# A strand-and-helix minibinder against an Agrobacterium DUF1904 protein

The starting design is a 70-residue minibinder that lays a strand and a helix against a DUF1904 family protein from Agrobacterium.

Target sequence: MSSPSGRSPTLIRLSVSEPVSLQDRRFKEKQMPVIRVDWLSGRSQEQKKEVASVFTRELARIAKCGPDDVQIVFMDVERKNWSVGGVFAEDPTLEK

Starting binder: MPPPPTDLIEIDLRLADEDGPGEVEVRAIFNPDSGTGTETVKDTNADPSDVTLAIPLIRRFVRILRRILQ

Predicted structure:
């Protein structure tokens, strides 16, 4: 390694038994998951909070990343902006 | 002919390391009442372990979302 690293993380110097493998393994297990949920408007904030909480927990567990690394974006889509086959959702099927 | 969308959900999941070799994107679009839908996977030089997780993860998210919303 001829070029000096512009960054020398202190954690590398603190690794006593796992110098390179500790860095590599931690980085390999760290995922940067991003979830986007697009849905028609109308869901409550309480529903969004519950989805965000459960998705974060399950993703962190399965993808082996920190929960702080999980990003979730909800996009409420107005019915007039969502079409299928050229037909918009602004006139929902006769409701229940 | 498909019915007009009364309720459709799209979940887009991306798995990548900030410094990793790439990413996998898996997307599900489904009707939350019936659970019927499709999934697609786009692998851009992703870690194979992420690609292996993509479909089971999105399917789990679909199940979770249907449970919470119903």
């Amino acid at each position: 390694m001829s070029s000096p690293s512009g960054r020398s993380p202190t954690l590398i110097r603190l690794s006593v038994s796992e110098p390179v493998s500790l860095q590599d393994r931690r980085f390999k297990e760290k995922q940067m998951p991003v979830i986007r949920v697009d849905w028609l408007s109308g869901r409550s904030q309480e529903q969004k909070k519950e989805v965000a909480s459960v998705f974060t927990r399950e993703l962190a567990r399965i993808a082996k990343c920190g929960p702080d690394d999980v990003q979730i974006v909800f996009m409420d889509v107005e019915r007039k902006n969502w079409s299928v086959g050229g037909v918009f959702a602004e006139d929902p099927t006769l409701e229940k | 002919m498909p019915p007009p969308p009364t309720d459709l959900i799209e979940i887009d999941l991306r798995l990548a390391d900030e410094d990793g070799p790439g990413e996998v994107e898996v997307r599900a679009i489904f009707n939350p009442d019936s659970g019927t839908g499709t999934e697609t996977v786009k692998d851009t030089n992703a870690d194979p372990s992420d690609v292996t997780l993509a479909i089971p993860l999105i399917r789990r998210f679909v199940r979770i979302l249907r449970r919470i919303l119903q």

The binder's first strand pairs with a target strand, with E10, D12 and R14 making backbone hydrogen bonds to target D38, R36 and V34. Its helix sets L57, F61, I64, L65, I68 and L69 against a largely hydrophobic surface that includes target W39, V51, V54, F55, L59 and I62. Binder D7 and R60 form salt bridges with target R43 and E58.

All structures and effects on binding here are a prediction model's estimates, not measurements.

## Round 1: D50E/I64F

For D50E/I64F, predicted binding is lower than for the starting design, which remains the current lead. On the binder helix, I64 rests against target V54, F55 and E58. Phenylalanine trades E58 for V51, and neighbouring L65 loses target W39. Position 50 only grazes target Q31 either way, so I suspect the bulky ring, despite new contacts along the binder strand.

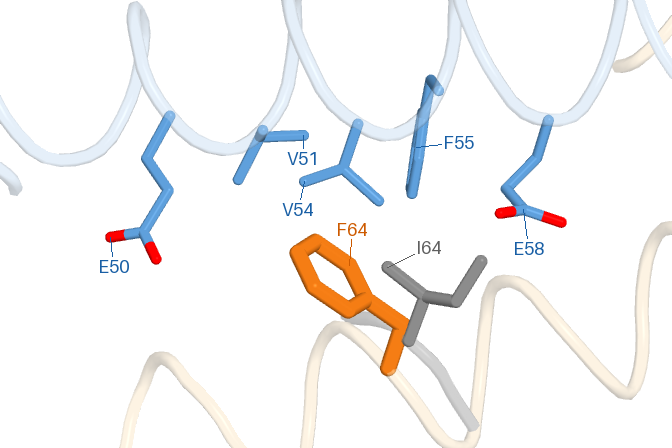
I64F near target V51, V54, F55 and E58, with the old side chain gray, the new one orange and target residues blue. These views use one predicted model apiece and draw its polar contacts as dashes; the discussion ignores those that don't recur across predictions.

## Round 2: L8T/F61L

L8T/F61L appears beneficial to predicted binding and becomes the current lead. Loop residue 8 touches target W82 as either leucine or threonine. In the helix, L61 keeps target F55 and L59 but gives up the ring's contact with I35. Leucine may fit more comfortably between the target's helix and strand, though the contacts show no obvious gain and neither change is tested alone.

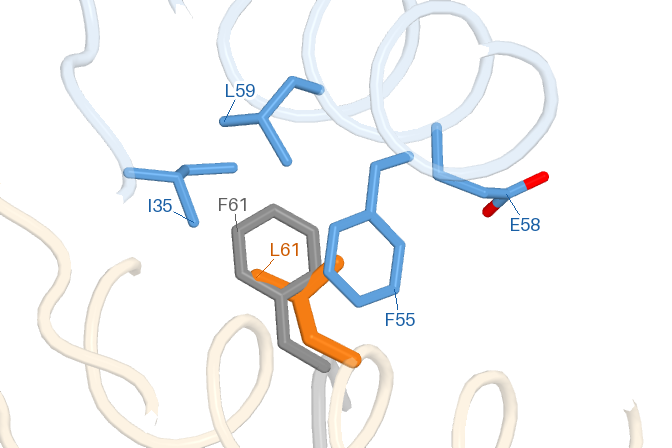
F61L with target I35, F55, E58 and L59.

## Round 3: E18Y/D19S

E18Y/D19S should come out level with the current lead in predicted binding, so it is not kept. In the loop after the strand, Y18 retains the glutamate's contact with target K30, adds a backbone hydrogen bond to it and reaches M32. S19 hydrogen-bonds to target E29, where aspartate only brushed F27. These peripheral gains seem to count for little.

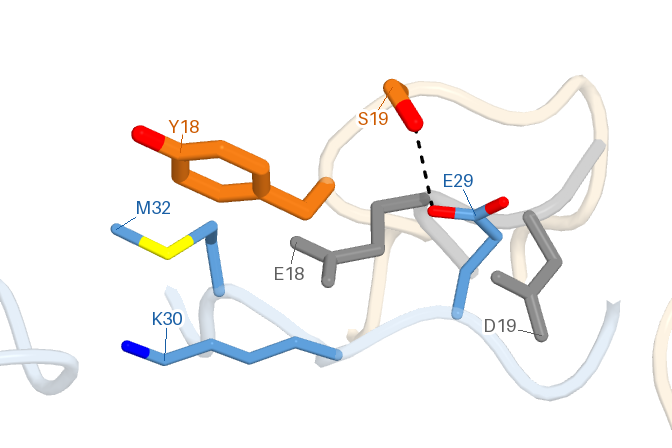
E18Y/D19S near target E29, K30 and M32, with the old binder laid onto the new pose.

## Round 4: D12V/L13N

The D12V/L13N variant is predicted to underperform the current lead. V12 preserves the backbone bond to target R36, and N13 still lies against target I35. The contacts therefore look unchanged, but a polar amide now faces a hydrocarbon side chain. Shedding its water without finding a hydrogen-bond partner is a plausible cost.

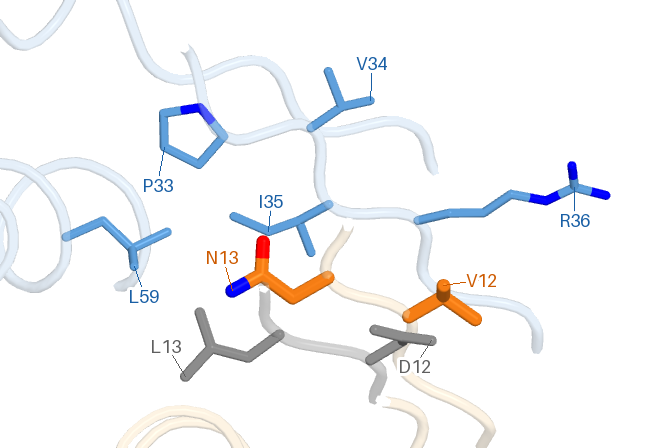
L13N and D12V with target P33, V34, I35, R36 and L59.

## Round 5: L15F/D50E

For L15F/D50E, modelled binding is steady, and the current lead stays. On the strand, F15 covers target P33 as leucine did, while E50 loses the aspartate's faint contact with target Q31. The pose shifts, and binder P5 leaves target A89. Both changes seem tolerated, which strengthens the suspicion against I64F in round 1.

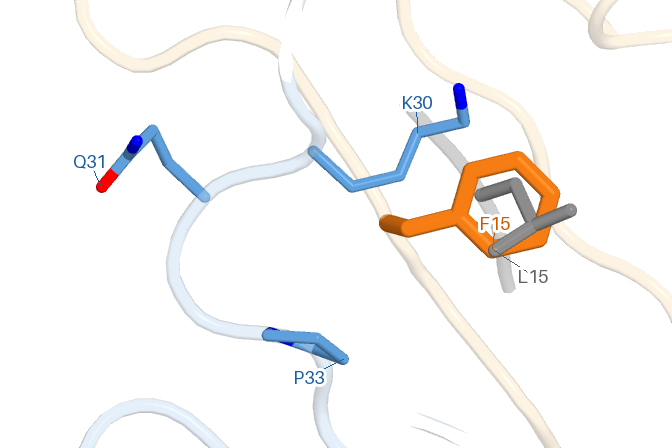
L15F with target K30, Q31 and P33.

## Round 6: L13R/E18K

L13R/E18K appears severely detrimental to predicted binding. The binder adopts a different pose, in which R13 has left target I35 and only skims A63, and K18 has lost target K30. A long, charged side chain probably cannot settle into the leucine's hydrophobic site, and lysine may also be unwelcome beside K30.

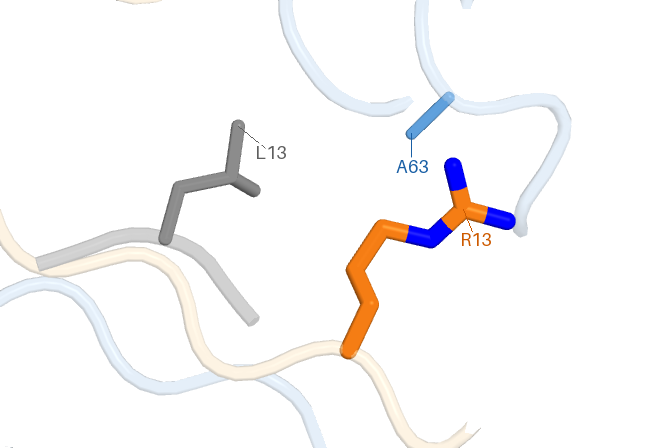
L13R near target A63, with the old binder laid onto the new pose.

## Round 7: I11V/L69R

I11V/L69R is expected to bind less well than the current lead. On the strand, the shorter V11 no longer reaches target F55. At the helix end, L69 lies against target W39, R43 and Q47, whereas arginine keeps only a hydrogen bond involving the backbone with Q47. Binder L61 also loses target L59. New contacts from binder T8, I9 and I68 apparently cannot offset the lost hydrophobic cover.

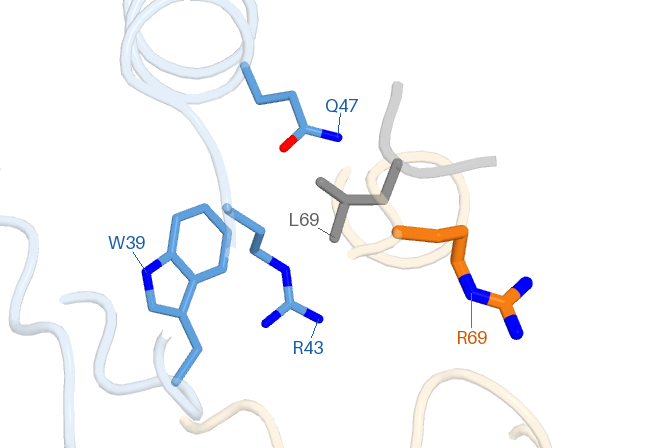
L69R with target W39, R43 and Q47.

## Round 8: L13Q/I68L

The L13Q/I68L variant's computed binding falls far below the current lead's. Q13 abandons target I35, and in the helix L68 keeps target E50 and V51 but loses V54. The pose shifts, breaking the backbone bond between binder R14 and target V34. A polar residue at 13 again accompanies a decline, although the altered shape at 68 may share the blame.

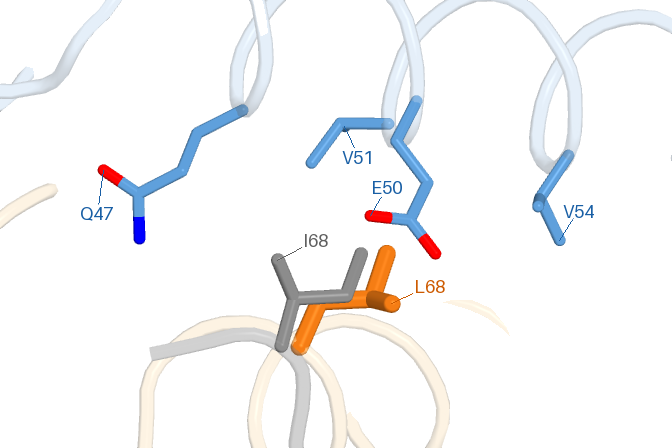
I68L with target Q47, E50, V51 and V54.

## Round 9: M1P/L15N

For M1P/L15N, predicted binding is lower. The binder's first residue has no lasting target contact in either form. N15 leaves target P33 to hydrogen-bond with Q31 and the backbone of M32, and binder E18 loses target K30. Since phenylalanine was tolerated here, I infer that nonpolar cover over the proline is worth more than these hydrogen bonds, which must compete with water.

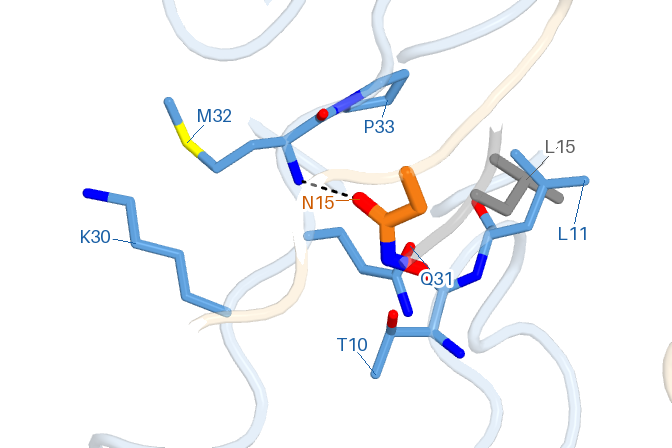
L15N near target K30, Q31, M32 and P33, with the old binder laid onto the new pose.

## Round 10: P4T/I64Y

P4T/I64Y looks strongly detrimental to modelled binding. In the N-terminal loop, P4 touches target L94, while threonine only grazes V84. Y64 retains target V54 but loses F55 and E58, and binder E18 again lets go of K30. Together with round 1, this suggests that an aromatic ring fits poorly at 64, though neither round isolates it.

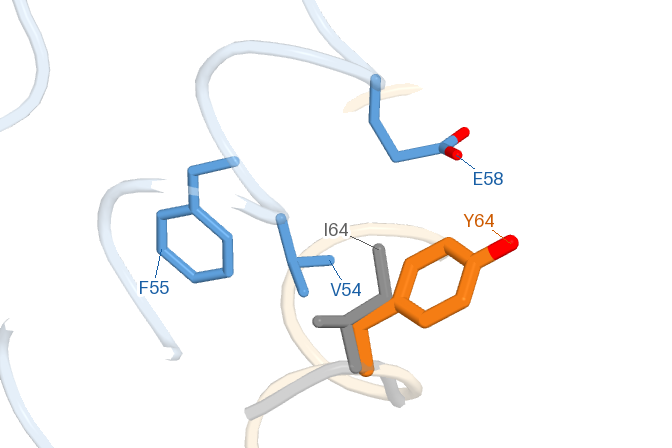
I64Y with target V54, F55 and E58.

## Round 11: D12T/A16V

D12T/A16V should come out ahead in predicted binding, and it becomes the current lead, carrying L8T/F61L with it. T12 keeps the backbone bond to target R36. Where A16 only brushed target Q31, V16 forms a backbone hydrogen bond with M32, extending the strand pairing. Both new residues are β-branched and favor strands, which may steady this edge, but their contributions cannot be separated.

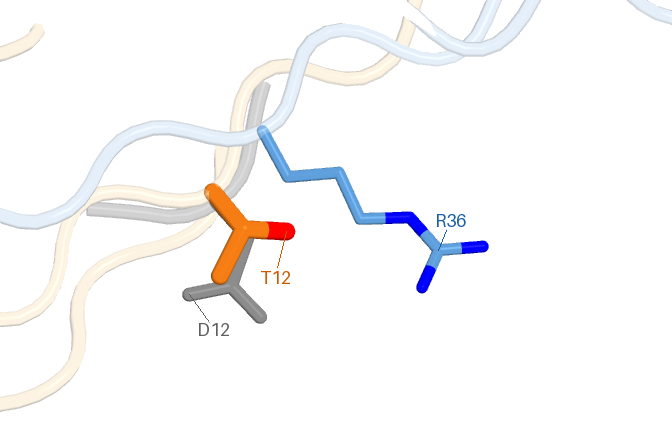
D12T beside target R36.

## Round 12: T6E/D33K

The T6E/D33K variant's predicted binding parallels the current lead's, and it is not kept. Both positions lie in binder loops and make no lasting contact with the target before or after. Even a charge reversal seems to matter little there.

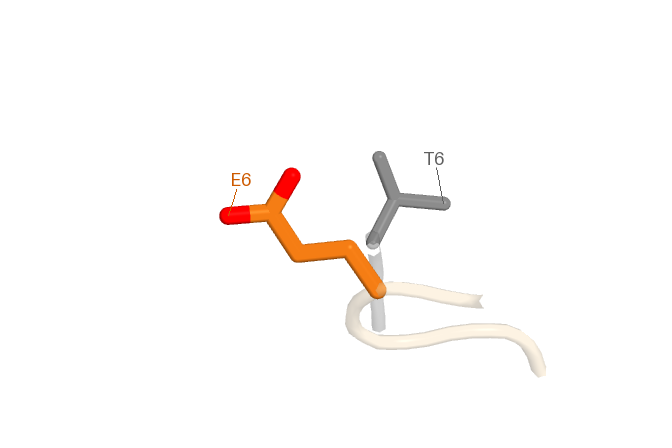
T6E, with no target residue close enough to be drawn.

## Round 13: E10P/E18R

For E10P/E18R, computed binding is much lower. R18 keeps the backbone bond to target K30 that E18 makes in the current lead, and adds a salt bridge to target D69. P10 retains a backbone bond to target D38, but proline has no amide hydrogen and suits a strand poorly. Distortion there could explain why binder P5, T8 and L69 lose target A89, W82 and Q47, respectively.

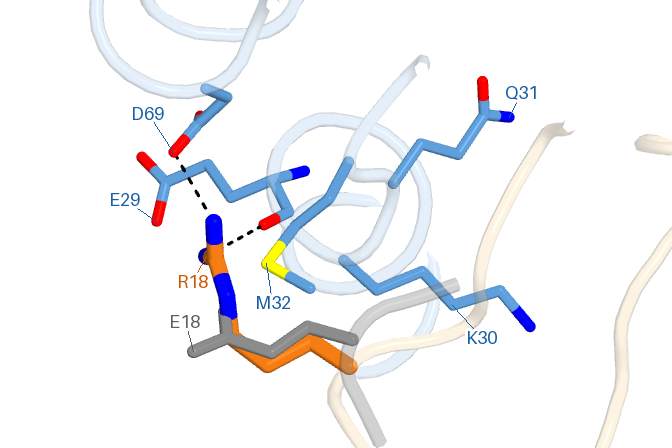
E18R with target E29, K30, Q31, M32 and D69.

## Round 14: E10R/D17S

E10R/D17S appears inconsequential for predicted binding, so the current lead stands. E10 sits close to the like charge of target D38, and arginine turns this into a salt bridge while preserving the backbone pairing. Strand residue 17 stays marginal, near target K30. The charge match brings no evident benefit, perhaps because water screens this site.

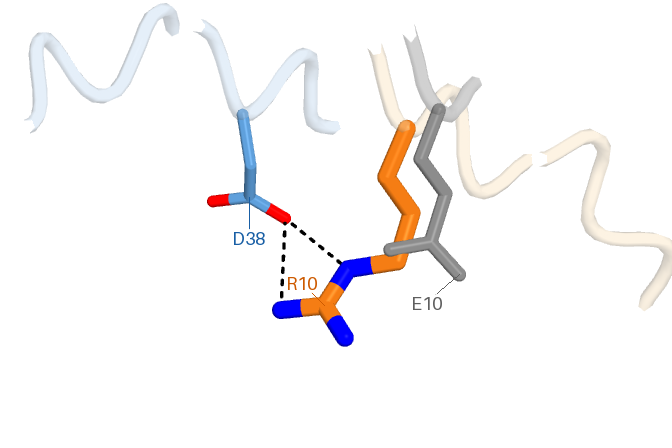
E10R beside target D38.

## Round 15: E10D/L61G

E10D/L61G is expected to trail the current lead in binding. D10 keeps both the backbone bond and the like-charge pairing with target D38, and also touches W82. Glycine at 61 all but loses target F55 and L59, and binder L65 loses W39. Although binder I11 gains hydrophobic contacts, removing the leucine probably leaves a gap and loosens the helix.

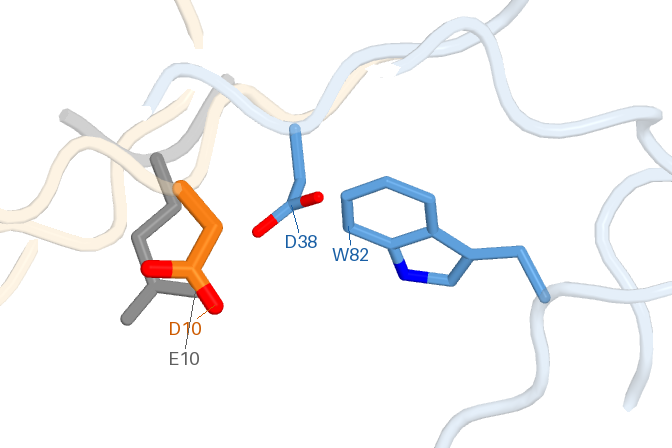
E10D with target D38 and W82.

## Round 16: D7M/L61I

The D7M/L61I variant is predicted to underperform the current lead by a wide margin. Methionine removes the loop's salt bridge to target R43 and finds no replacement contact. I61 still meets target F55 and L59, but binder L69 loses Q47. The missing salt bridge is the most visible cost, though β-branched isoleucine may also suit the helix less well.

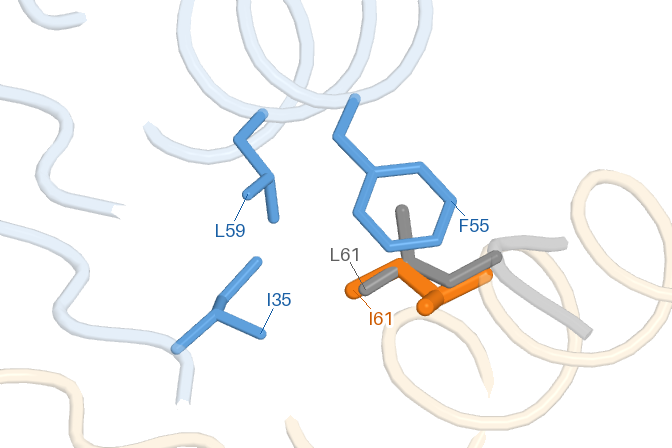
L61I with target I35, F55 and L59.

## What this target wants from a binder

The best design is the round 11 lead, L8T/D12T/A16V/F61L. It is predicted to bind better than the start, with a confidently modelled interface.

Final binder: MPPPPTDTIEITLRLVDEDGPGEVEVRAIFNPDSGTGTETVKDTNADPSDVTLAIPLIRRLVRILRRILQ

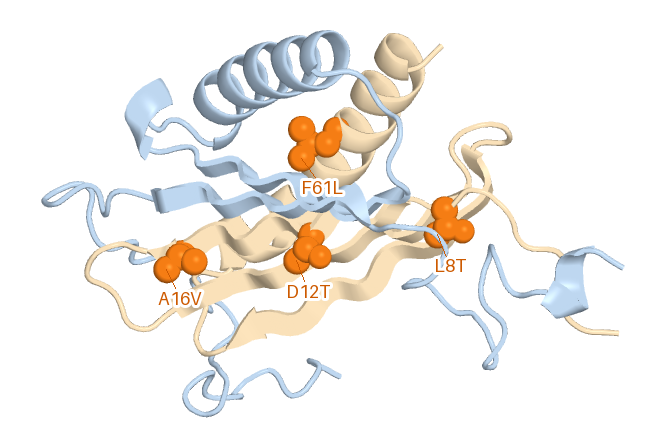
The final complex, with the target pale blue, the binder pale orange and side chains that differ from the start as orange spheres.

The predictions favor a binder strand that pairs through positions 10, 12, 14, 16 and 18 with target D38, R36, V34, M32 and K30. Threonine at 12 and valine at 16 do well together. Positions 13 and 15 seem to need nonpolar side chains over target I35 and P33, while charge at 10 matters little.

On the helix, they favor aliphatic side chains against the target's hydrophobic face: leucine at 57, 61, 65 and 69, and isoleucine at 64 and 68. I would also keep I11, along with D7 opposite target R43.

Because the changes come in pairs, the warnings are inferences. The predictions argue against polar residues at 13 or 15, rings at 64, proline at 10, glycine or isoleucine at 61, and arginine at 69. Extra polar contacts at the rim bring no evident predicted gain.